Biochemist: The target is a cyclic nucleotide-binding domain-containing protein, paired with a 93-residue minibinder.

Target sequence: MGYEAINLIDKFARIDAQWSPRVVAEMNDVQFKLAKIEGEFIWHRHDDTDEVFIVIEGRLVLEFRDGRVELGSGEMFVVPRGVEHRPIADGECRIMLVEPRGVVNTGDAGGDRTAPNDLWV

Starting design: GQTISFELDLKKGIVKLEIKKEPNGLADVDLIAVDEDGNEELLAEAELEGISELSELQNYLDEEDREEFKKAVIAAFRFAFGLDVDIEFEDAN

Structure prediction before any mutation:
């Protein structure tokens, strides 16, 4: 098996739900996730980790309590840990999220749960 | 573990949903009331492995806020953790 590039366009074509990040690669403890987003998300913060938003196609607003940043295709922003934010996309926006791997695989808990923590494409 | 905090501006007031992933594959979920001065009070807690336990958090909220709460929980787990939880609030009928 040779070296193969990850084609993000092909990967986005396989994502069938909005607001549902899918992992396409890992580097050490960091995951690269693709998501299609549209509309407003809720206010949130990650207490322990920074989070990178990269806009692949479309327009994204990252709203903060004291400001905002607008991102178009090819632009990125690093949200520091502890900083509350809300992503807003007026039309469908294709983004990459870069953040540390979660520790958890909830499929081992039993019962009716079937979704794994990490969904790959 | 990683802790992610969500702030919900519900009709009866602000609540926070704090989700902490644990090494053993479980997530602890805290429902916290926030008053006008920013003081916090833990209302309830649940673990992810019990989806019915997660839906029981709505019992600490007024009925008019439960649909928005359900949407927020689904969005939080899906977007922040990549976990598709389908929470049915059977007691809401």
């Amino acid at each position: 098996m040779g070296y193969e590039a990850i084609n993000l366009i092909d990967k986005f074509a396989r994502i069938d739900a909005q607001w549902s990040p899918r992992v396409v690669a890992e580097m050490n403890d960091v995951q690269f996730k693709l998501a299609k987003i549209e509309g407003e998300f809720i206010w949130h913060r990650h207490d322990d980790t920074d989070e990178v938003f990269i806009v692949i196609e479309g327009r994204l607003v990252l709203e903060f309590r004291d400001g905002r940043v607008e991102l178009g295709s090819g632009e990125m922003f690093v949200v520091p840990r502890g900083v509350e934010h809300r992503p807003i996309a007026d039309g469908e926006c294709r983004i990459m999220l870069v953040e540390p791997r979660g520790v958890v695989n909830t499929g081992d808990a039993g019962g009716d749960r079937t979704a794994p923590n990490d969904l790959w494409v | 573990g990683q802790t992610i905090s969500f702030e919900l501006d519900l009709k009866k007031g602000i609540v926070k949903l704090e989700i902490k992933k644990e090494p053993n594959g479980l997530a602890d979920v805290d429902l916290i009331a926030v008053d006008e001065d920013g003081n916090e009070e833990l209302l309830a807690e649940a673990e992810l492995e019990g989806i019915s336990e997660l839906s029981e958090l709505q019992n600490y909220l007024d009925e008019e806020d439960r649909e928005e709460f359900k949407k927020a929980v689904i969005a939080a787990f899906r977007f922040a953790f990549g976990l598709d939880v389908d929470i049915e609030f059977e007691d809401a009928n």

Where is the site?

Structural biologist: The binder's first strand pairs with the target's W43 to D47 stretch, and its second helix lies against a hydrophobic patch around target W19, F41 and I42. The structures are computed, and each effect comes from comparing predictions, not measurements.

Biochemist: What does K16W+K21L do to the binder?

Structural biologist: Predicted binding is essentially unchanged, so we keep the starting design. W16 removes a positive charge near target R45 and rests against target H44 and E84, while position 21 trades target V104 for V103. Binder L83 loses target A115, perhaps offsetting any gain.

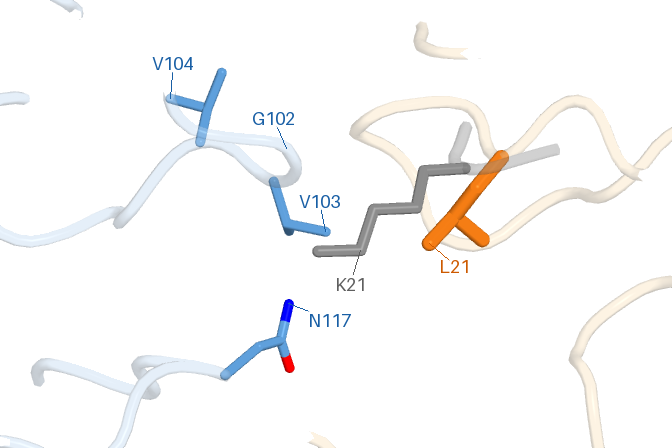
K21L near target V103 and V104, with the old side chain gray, the new one orange and target residues blue. These views use one predicted model apiece and draw its polar contacts as dashes; only those that persist from model to model count as bonds in the text.

Biochemist: And A72D+F81L?

Structural biologist: This mutant is predicted to boost binding and becomes the working design. On the second helix, D72 settles against target I42, which alanine only grazed. L81 meets target V104, where phenylalanine merely brushed target N117, and binder A80 gains target F41. Closer packing is a plausible cause, though neither substitution can take sole credit.

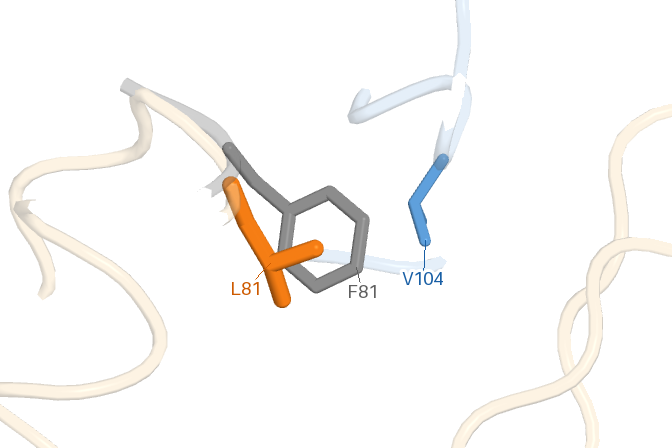
F81L beside target V104.

Biochemist: What about A76W+R78H?

Structural biologist: Predicted binding diminishes sharply, and no reliable pose emerges. Binder A76 sits just off target F41 and I42, where tryptophan may be too bulky. Histidine may also fail to replace the long arginine side chain lying against target W19 and S20.

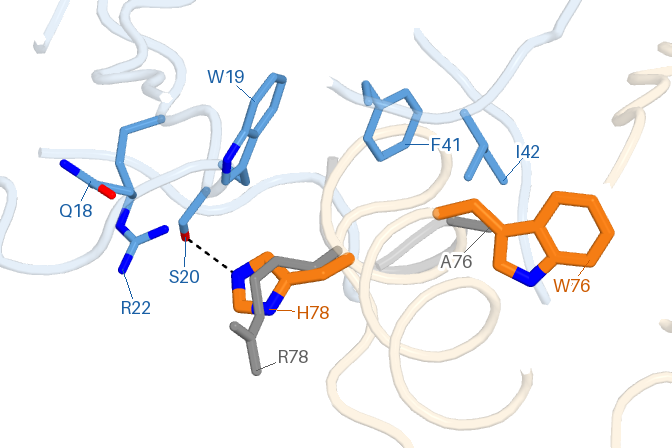
R78H+A76W with target W19, S20, F41 and I42.

Biochemist: How does L8F+D72Y+L81V fare?

Structural biologist: It is predicted to diminish binding greatly. F8, on the first strand, and Y72 both still touch target I42, but the pose shifts, and the shorter V81 loses target V104. Two new rings around one isoleucine may crowd the interface.

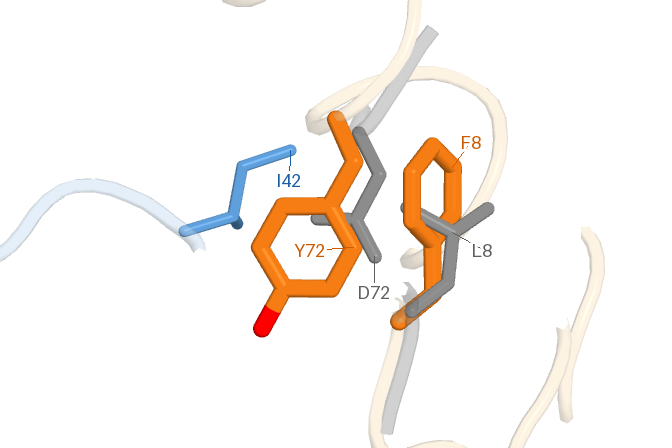
D72Y+L8F around target I42.

Biochemist: And D72Y+A75I?

Structural biologist: Binding is expected to diminish steeply, leaving the binder's placement uncertain. D72 lies against target I42, and A75 skims target F41 and I42. Both substitutions add bulk to that helix face, which I suspect has little spare room.

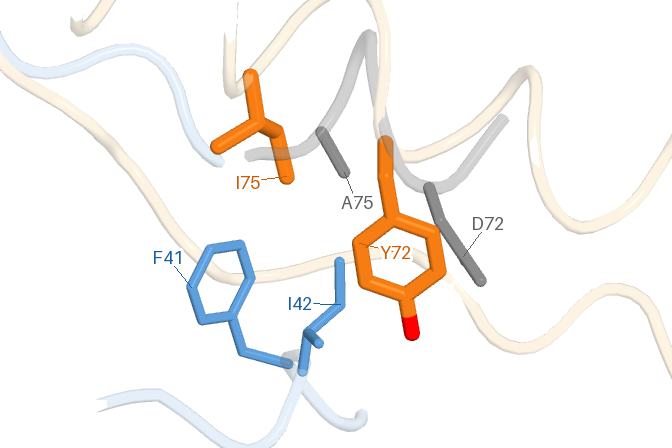
D72Y+A75I laid onto the earlier pose, near target F41 and I42.

Biochemist: What happens with R78V+L83T?

Structural biologist: The prediction is for much diminished binding, without a dependable pose. R78 rests on target W19 and S20, and L83, in the loop after the helix, on target T106. Both replacements are shorter and may fall short of these partners, and valine is also less suited to a helix.

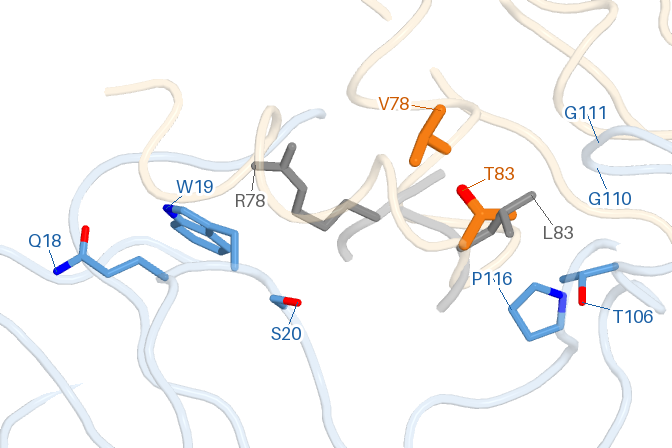
L83T+R78V laid onto the earlier pose, near target W19, S20 and T106.

Biochemist: What about Q2L+L48V?

Structural biologist: This pair is predicted to diminish binding severely, and the complex has no trustworthy arrangement. Q2, at the start of the first strand, touches target D48 and V103, and leucine lacks its polar tip. Binder L48, on the fourth strand, has no lasting target contact, so any effect there is probably indirect.

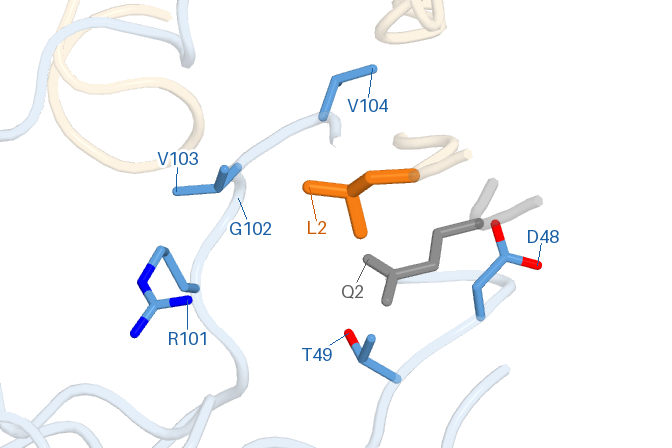
Q2L near target D48 and V103.

Biochemist: And I4V+K21I+G50D?

Structural biologist: A boost in binding is predicted, so this becomes the working design. V4 keeps isoleucine's contact with target H46. On the second strand, I21 gives target V103 a hydrophobic partner where lysine only grazed it, and loop residue D50 comes just within reach of the oppositely charged target R113. However, the pose shifts, with binder Q2 leaving target V103 and binder L81 leaving target V104, so the cause is hard to assign.

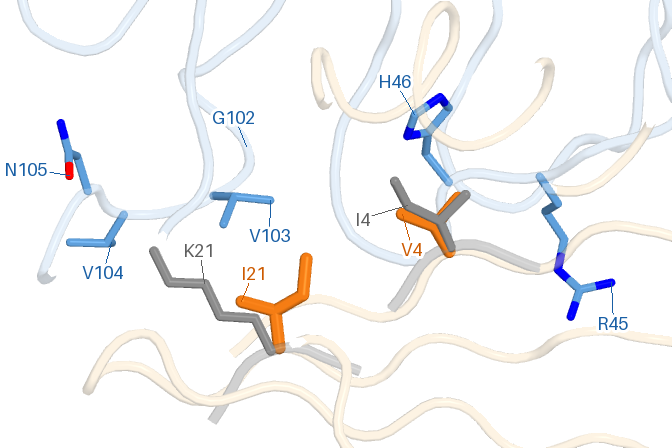
I4V+K21I with target H46 and V103.

Biochemist: What does F6E+F79L do?

Structural biologist: Modelled binding diminishes drastically, and no convincing pose remains. F6, on the first strand, covers target I42 and H44, while F79, on the second helix, nestles among target W19, P21, I37, F41 and L97. Glutamate brings charge to a largely nonpolar contact, and leucine probably underfills that pocket.

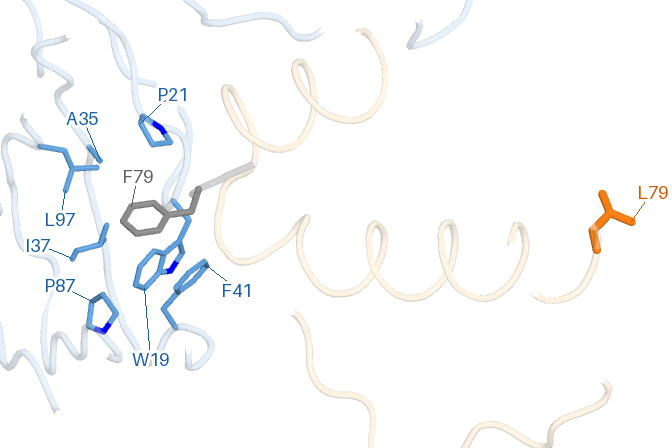
F79L laid onto the earlier pose, among target W19, P21, I37, F41 and L97.

Biochemist: How about F6P+A80L?

Structural biologist: Binding is predicted to diminish greatly here too, with the pose unresolved. Proline removes the ring lying on target I42 and H44 and may distort the paired strand. Leucine may not fit where the small A80 meets target F41.

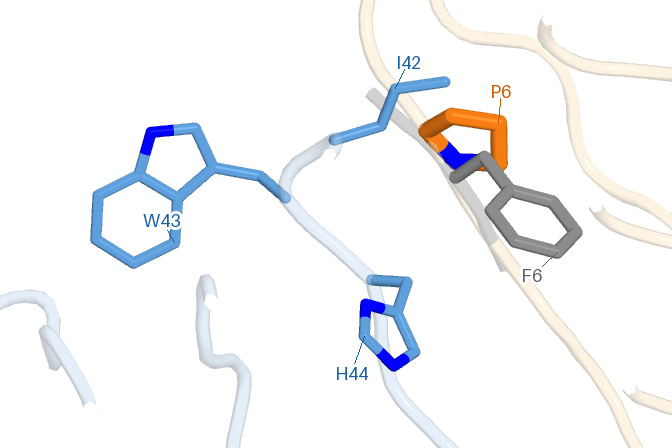
F6P laid onto the earlier pose, near target I42, W43 and H44.

Biochemist: And A76F+A80F?

Structural biologist: They are predicted to diminish binding heavily. Both rings reach beyond the alanines' contacts: F76 lies against target F41, I42 and H44, and F80 against target F41, H44 and H46. Binder G25 even gains a backbone hydrogen bond to target N105. The added contacts don't explain the loss, though the bulk may keep the helix from seating well.

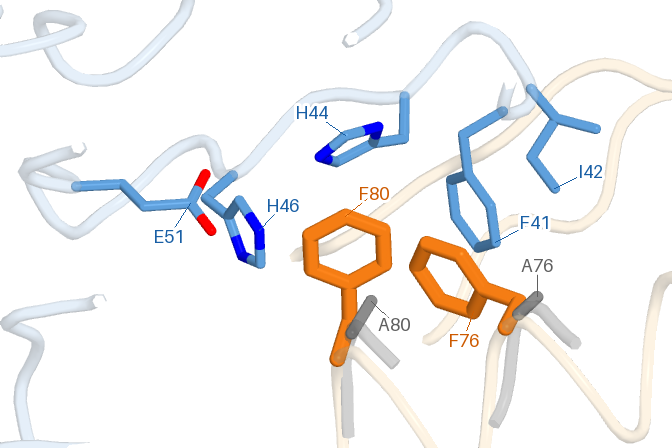
A80F+A76F against target F41, I42, H44 and H46.

Biochemist: What about E7L+R78V+F79H?

Structural biologist: Expected binding diminishes dramatically, and the pose is unreliable. E7 pairs its backbone with target W43 and forms a salt bridge with target R65. Leucine cannot make that bridge, although it removes a like charge near target E84. Valine may miss R78's contact with target S20, and histidine puts a polar ring into F79's hydrophobic pocket. Any of these could contribute.

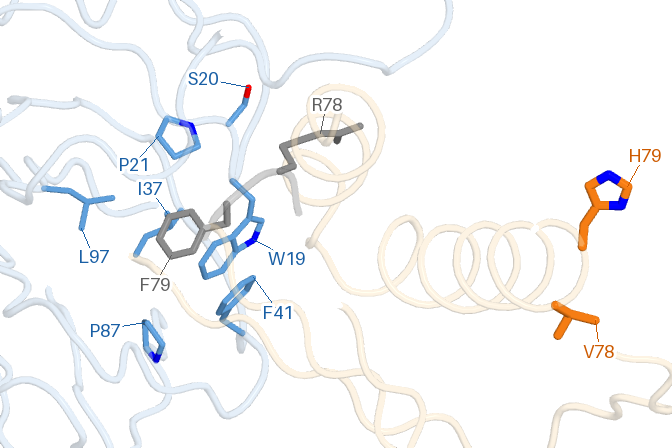
F79H+R78V laid onto the earlier pose, near target W19, S20, P21, I37, F41 and L97.

Biochemist: How does F6W+L48F come out?

Structural biologist: It is predicted to diminish binding by a wide margin. W6 retains target I42 and H44, and F48, like leucine, has no stable target contact. Binder Q2 gains a hydrogen bond to target V103's backbone, but binder D72 loses target I42. The larger rings may disturb packing at the interface or within the binder.

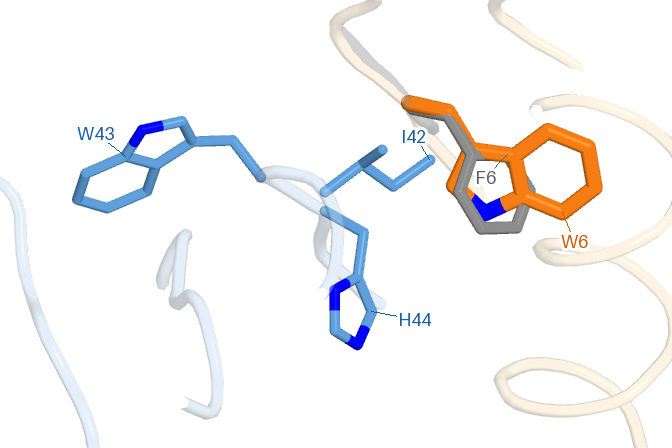
F6W beside target I42, W43 and H44.

Biochemist: And S5N+E49N+I51M?

Structural biologist: Predicted binding hardly moves, so the working design stays. N5 preserves the backbone pairing with target R45, trading serine's other hydrogen bond to that residue for one to target D47. N49 gives up a glancing contact with target R113, and position 51 stays clear of the target. It looks like an even exchange.

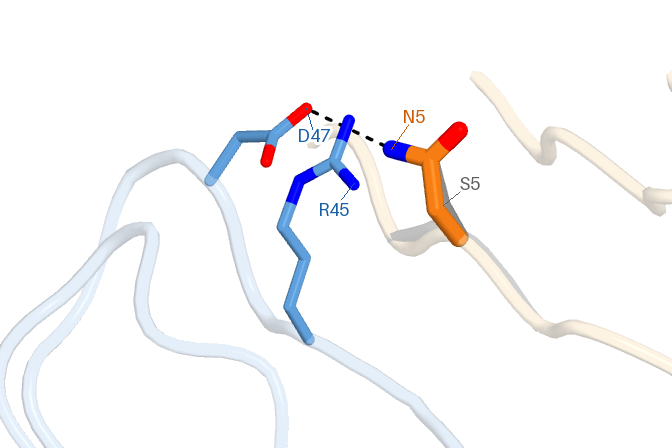
S5N with target R45 and D47.

Biochemist: What does F6M+G25A do?

Structural biologist: This mutant is predicted to diminish binding. M6 keeps target I42 but loses H44, and A25, on the third strand, loses glycine's faint touch on target V104. Binder L8 and D72 also leave target I42, and binder S5 loses a hydrogen bond to target R45. Flexible methionine may support this region less well than a flat ring.

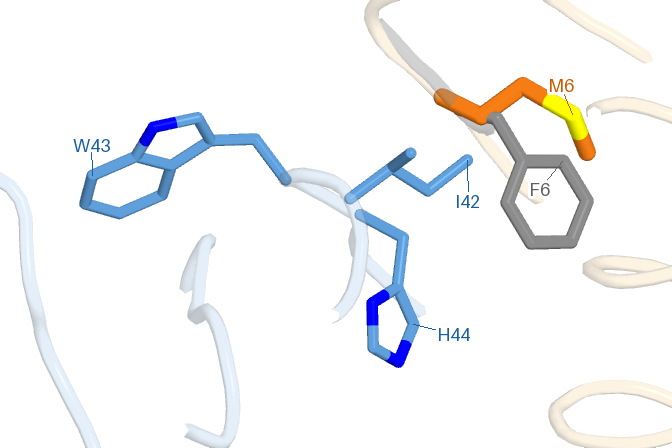
F6M near target I42, W43 and H44.

Biochemist: What about L83M+F89L?

Structural biologist: It is predicted to boost binding, and we carry it forward as the working design. M83 lies against target P116, whereas leucine only brushed target N117. Position 89, on the third helix, has no regular target contact either way, and binder S5 swaps a hydrogen bond to target R45 for packing. Methionine's longer reach is a likely contributor, but L89 could act indirectly.

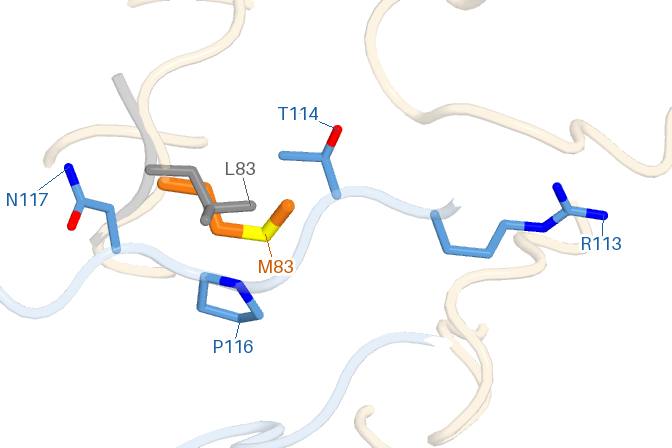
L83M near target P116 and N117.

Biochemist: And R78N+D84V?

Structural biologist: Computed binding diminishes. The shorter N78 loses target S20 and only skims target W19 and P21. In the binder's loop, V84 rests on target L119, which aspartate scarcely reached, and binder V4 picks up target H46. Those gains apparently fail to make up for the arginine.

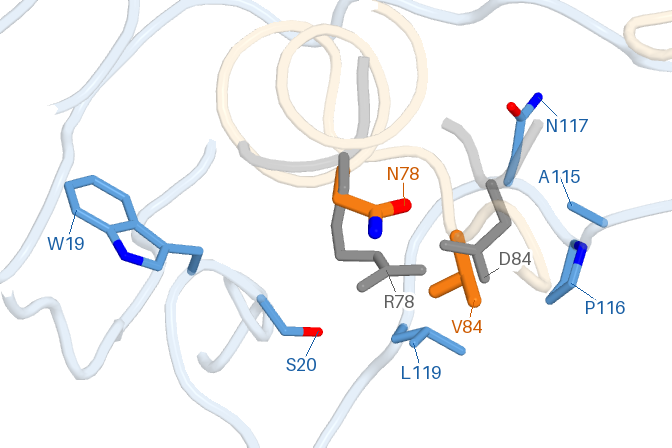
D84V+R78N with target W19, S20 and L119.

Biochemist: How about L42D+I51D?

Structural biologist: No real change in binding is predicted, so neither substitution is kept. Binder position 42, on the fourth strand, stays off the target, and D51, on the first helix, only just reaches target R113. Binder V4 and F6 gain contacts with target H46 and F41, but the new charges are peripheral, which may explain the tolerance.

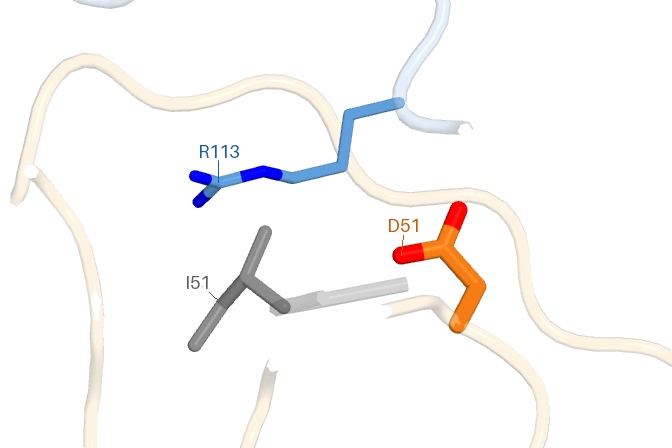
I51D near target R113, with the old binder laid onto the new pose.

Biochemist: And L48D+L81N?

Structural biologist: Binding is predicted to diminish strongly. Binder position 48 still has no lasting target contact, position 81 exchanges a light touch on target H46 for one on N117, and binder A80 loses target F41. These small changes hardly explain the result; making both leucines polar may loosen the binder's own packing.

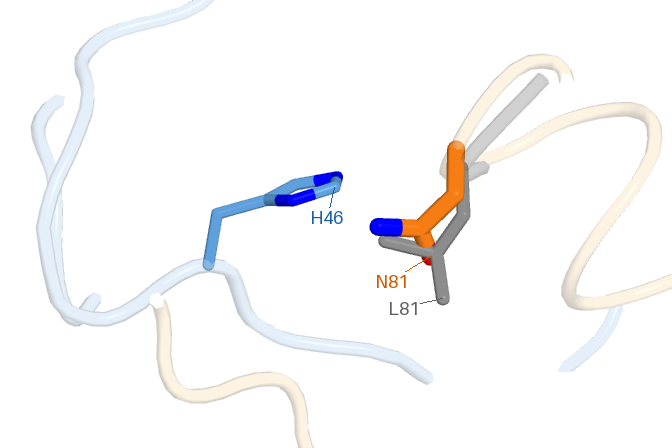
L81N near target H46.

Biochemist: Which design is best overall?

Structural biologist: The one carrying I4V+K21I+G50D+A72D+F81L+L83M+F89L. It is predicted to bind far better than the start, with a confidently modelled interface.

Final design: GQTVSFELDLKKGIVKLEIKIEPNGLADVDLIAVDEDGNEELLAEAELEDISELSELQNYLDEEDREEFKKDVIAAFRFALGMDVDIELEDAN

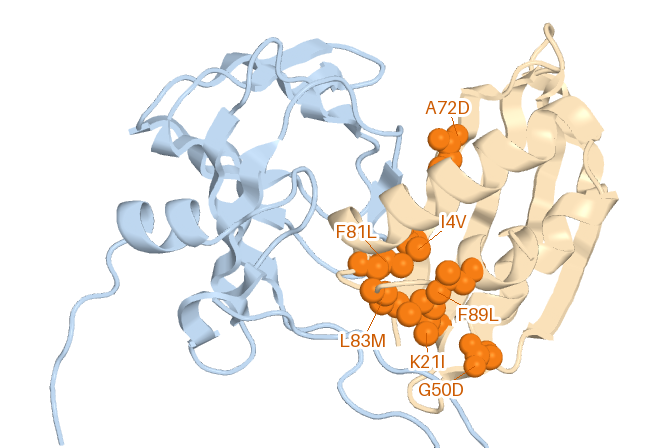
The final complex, with the target pale blue, the binder pale orange and side chains that differ from the start as orange spheres.

Biochemist: So what does this target want from a binder?

Structural biologist: The predictions favor a strand whose positions 3, 5 and 7 pair with the backbone of target D47, R45 and W43. It carries a small polar residue at 5, phenylalanine at 6 over target I42 and H44, glutamate at 7 for target R65, and leucine at 8 against target I42.

On the helix, they favor phenylalanine at 79 in the pocket of target W19, P21, I37, F41 and L97, arginine at 78 by target S20, aspartate at 72 against target I42, and alanines at 75, 76 and 80. Beyond it, methionine at 83 suits target P116.

They disfavor extra bulk facing target F41 and I42, replacing either phenylalanine, shortening R78, and disturbing binder L48 or L81. Because the substitutions come in groups, each single-position preference remains an inference.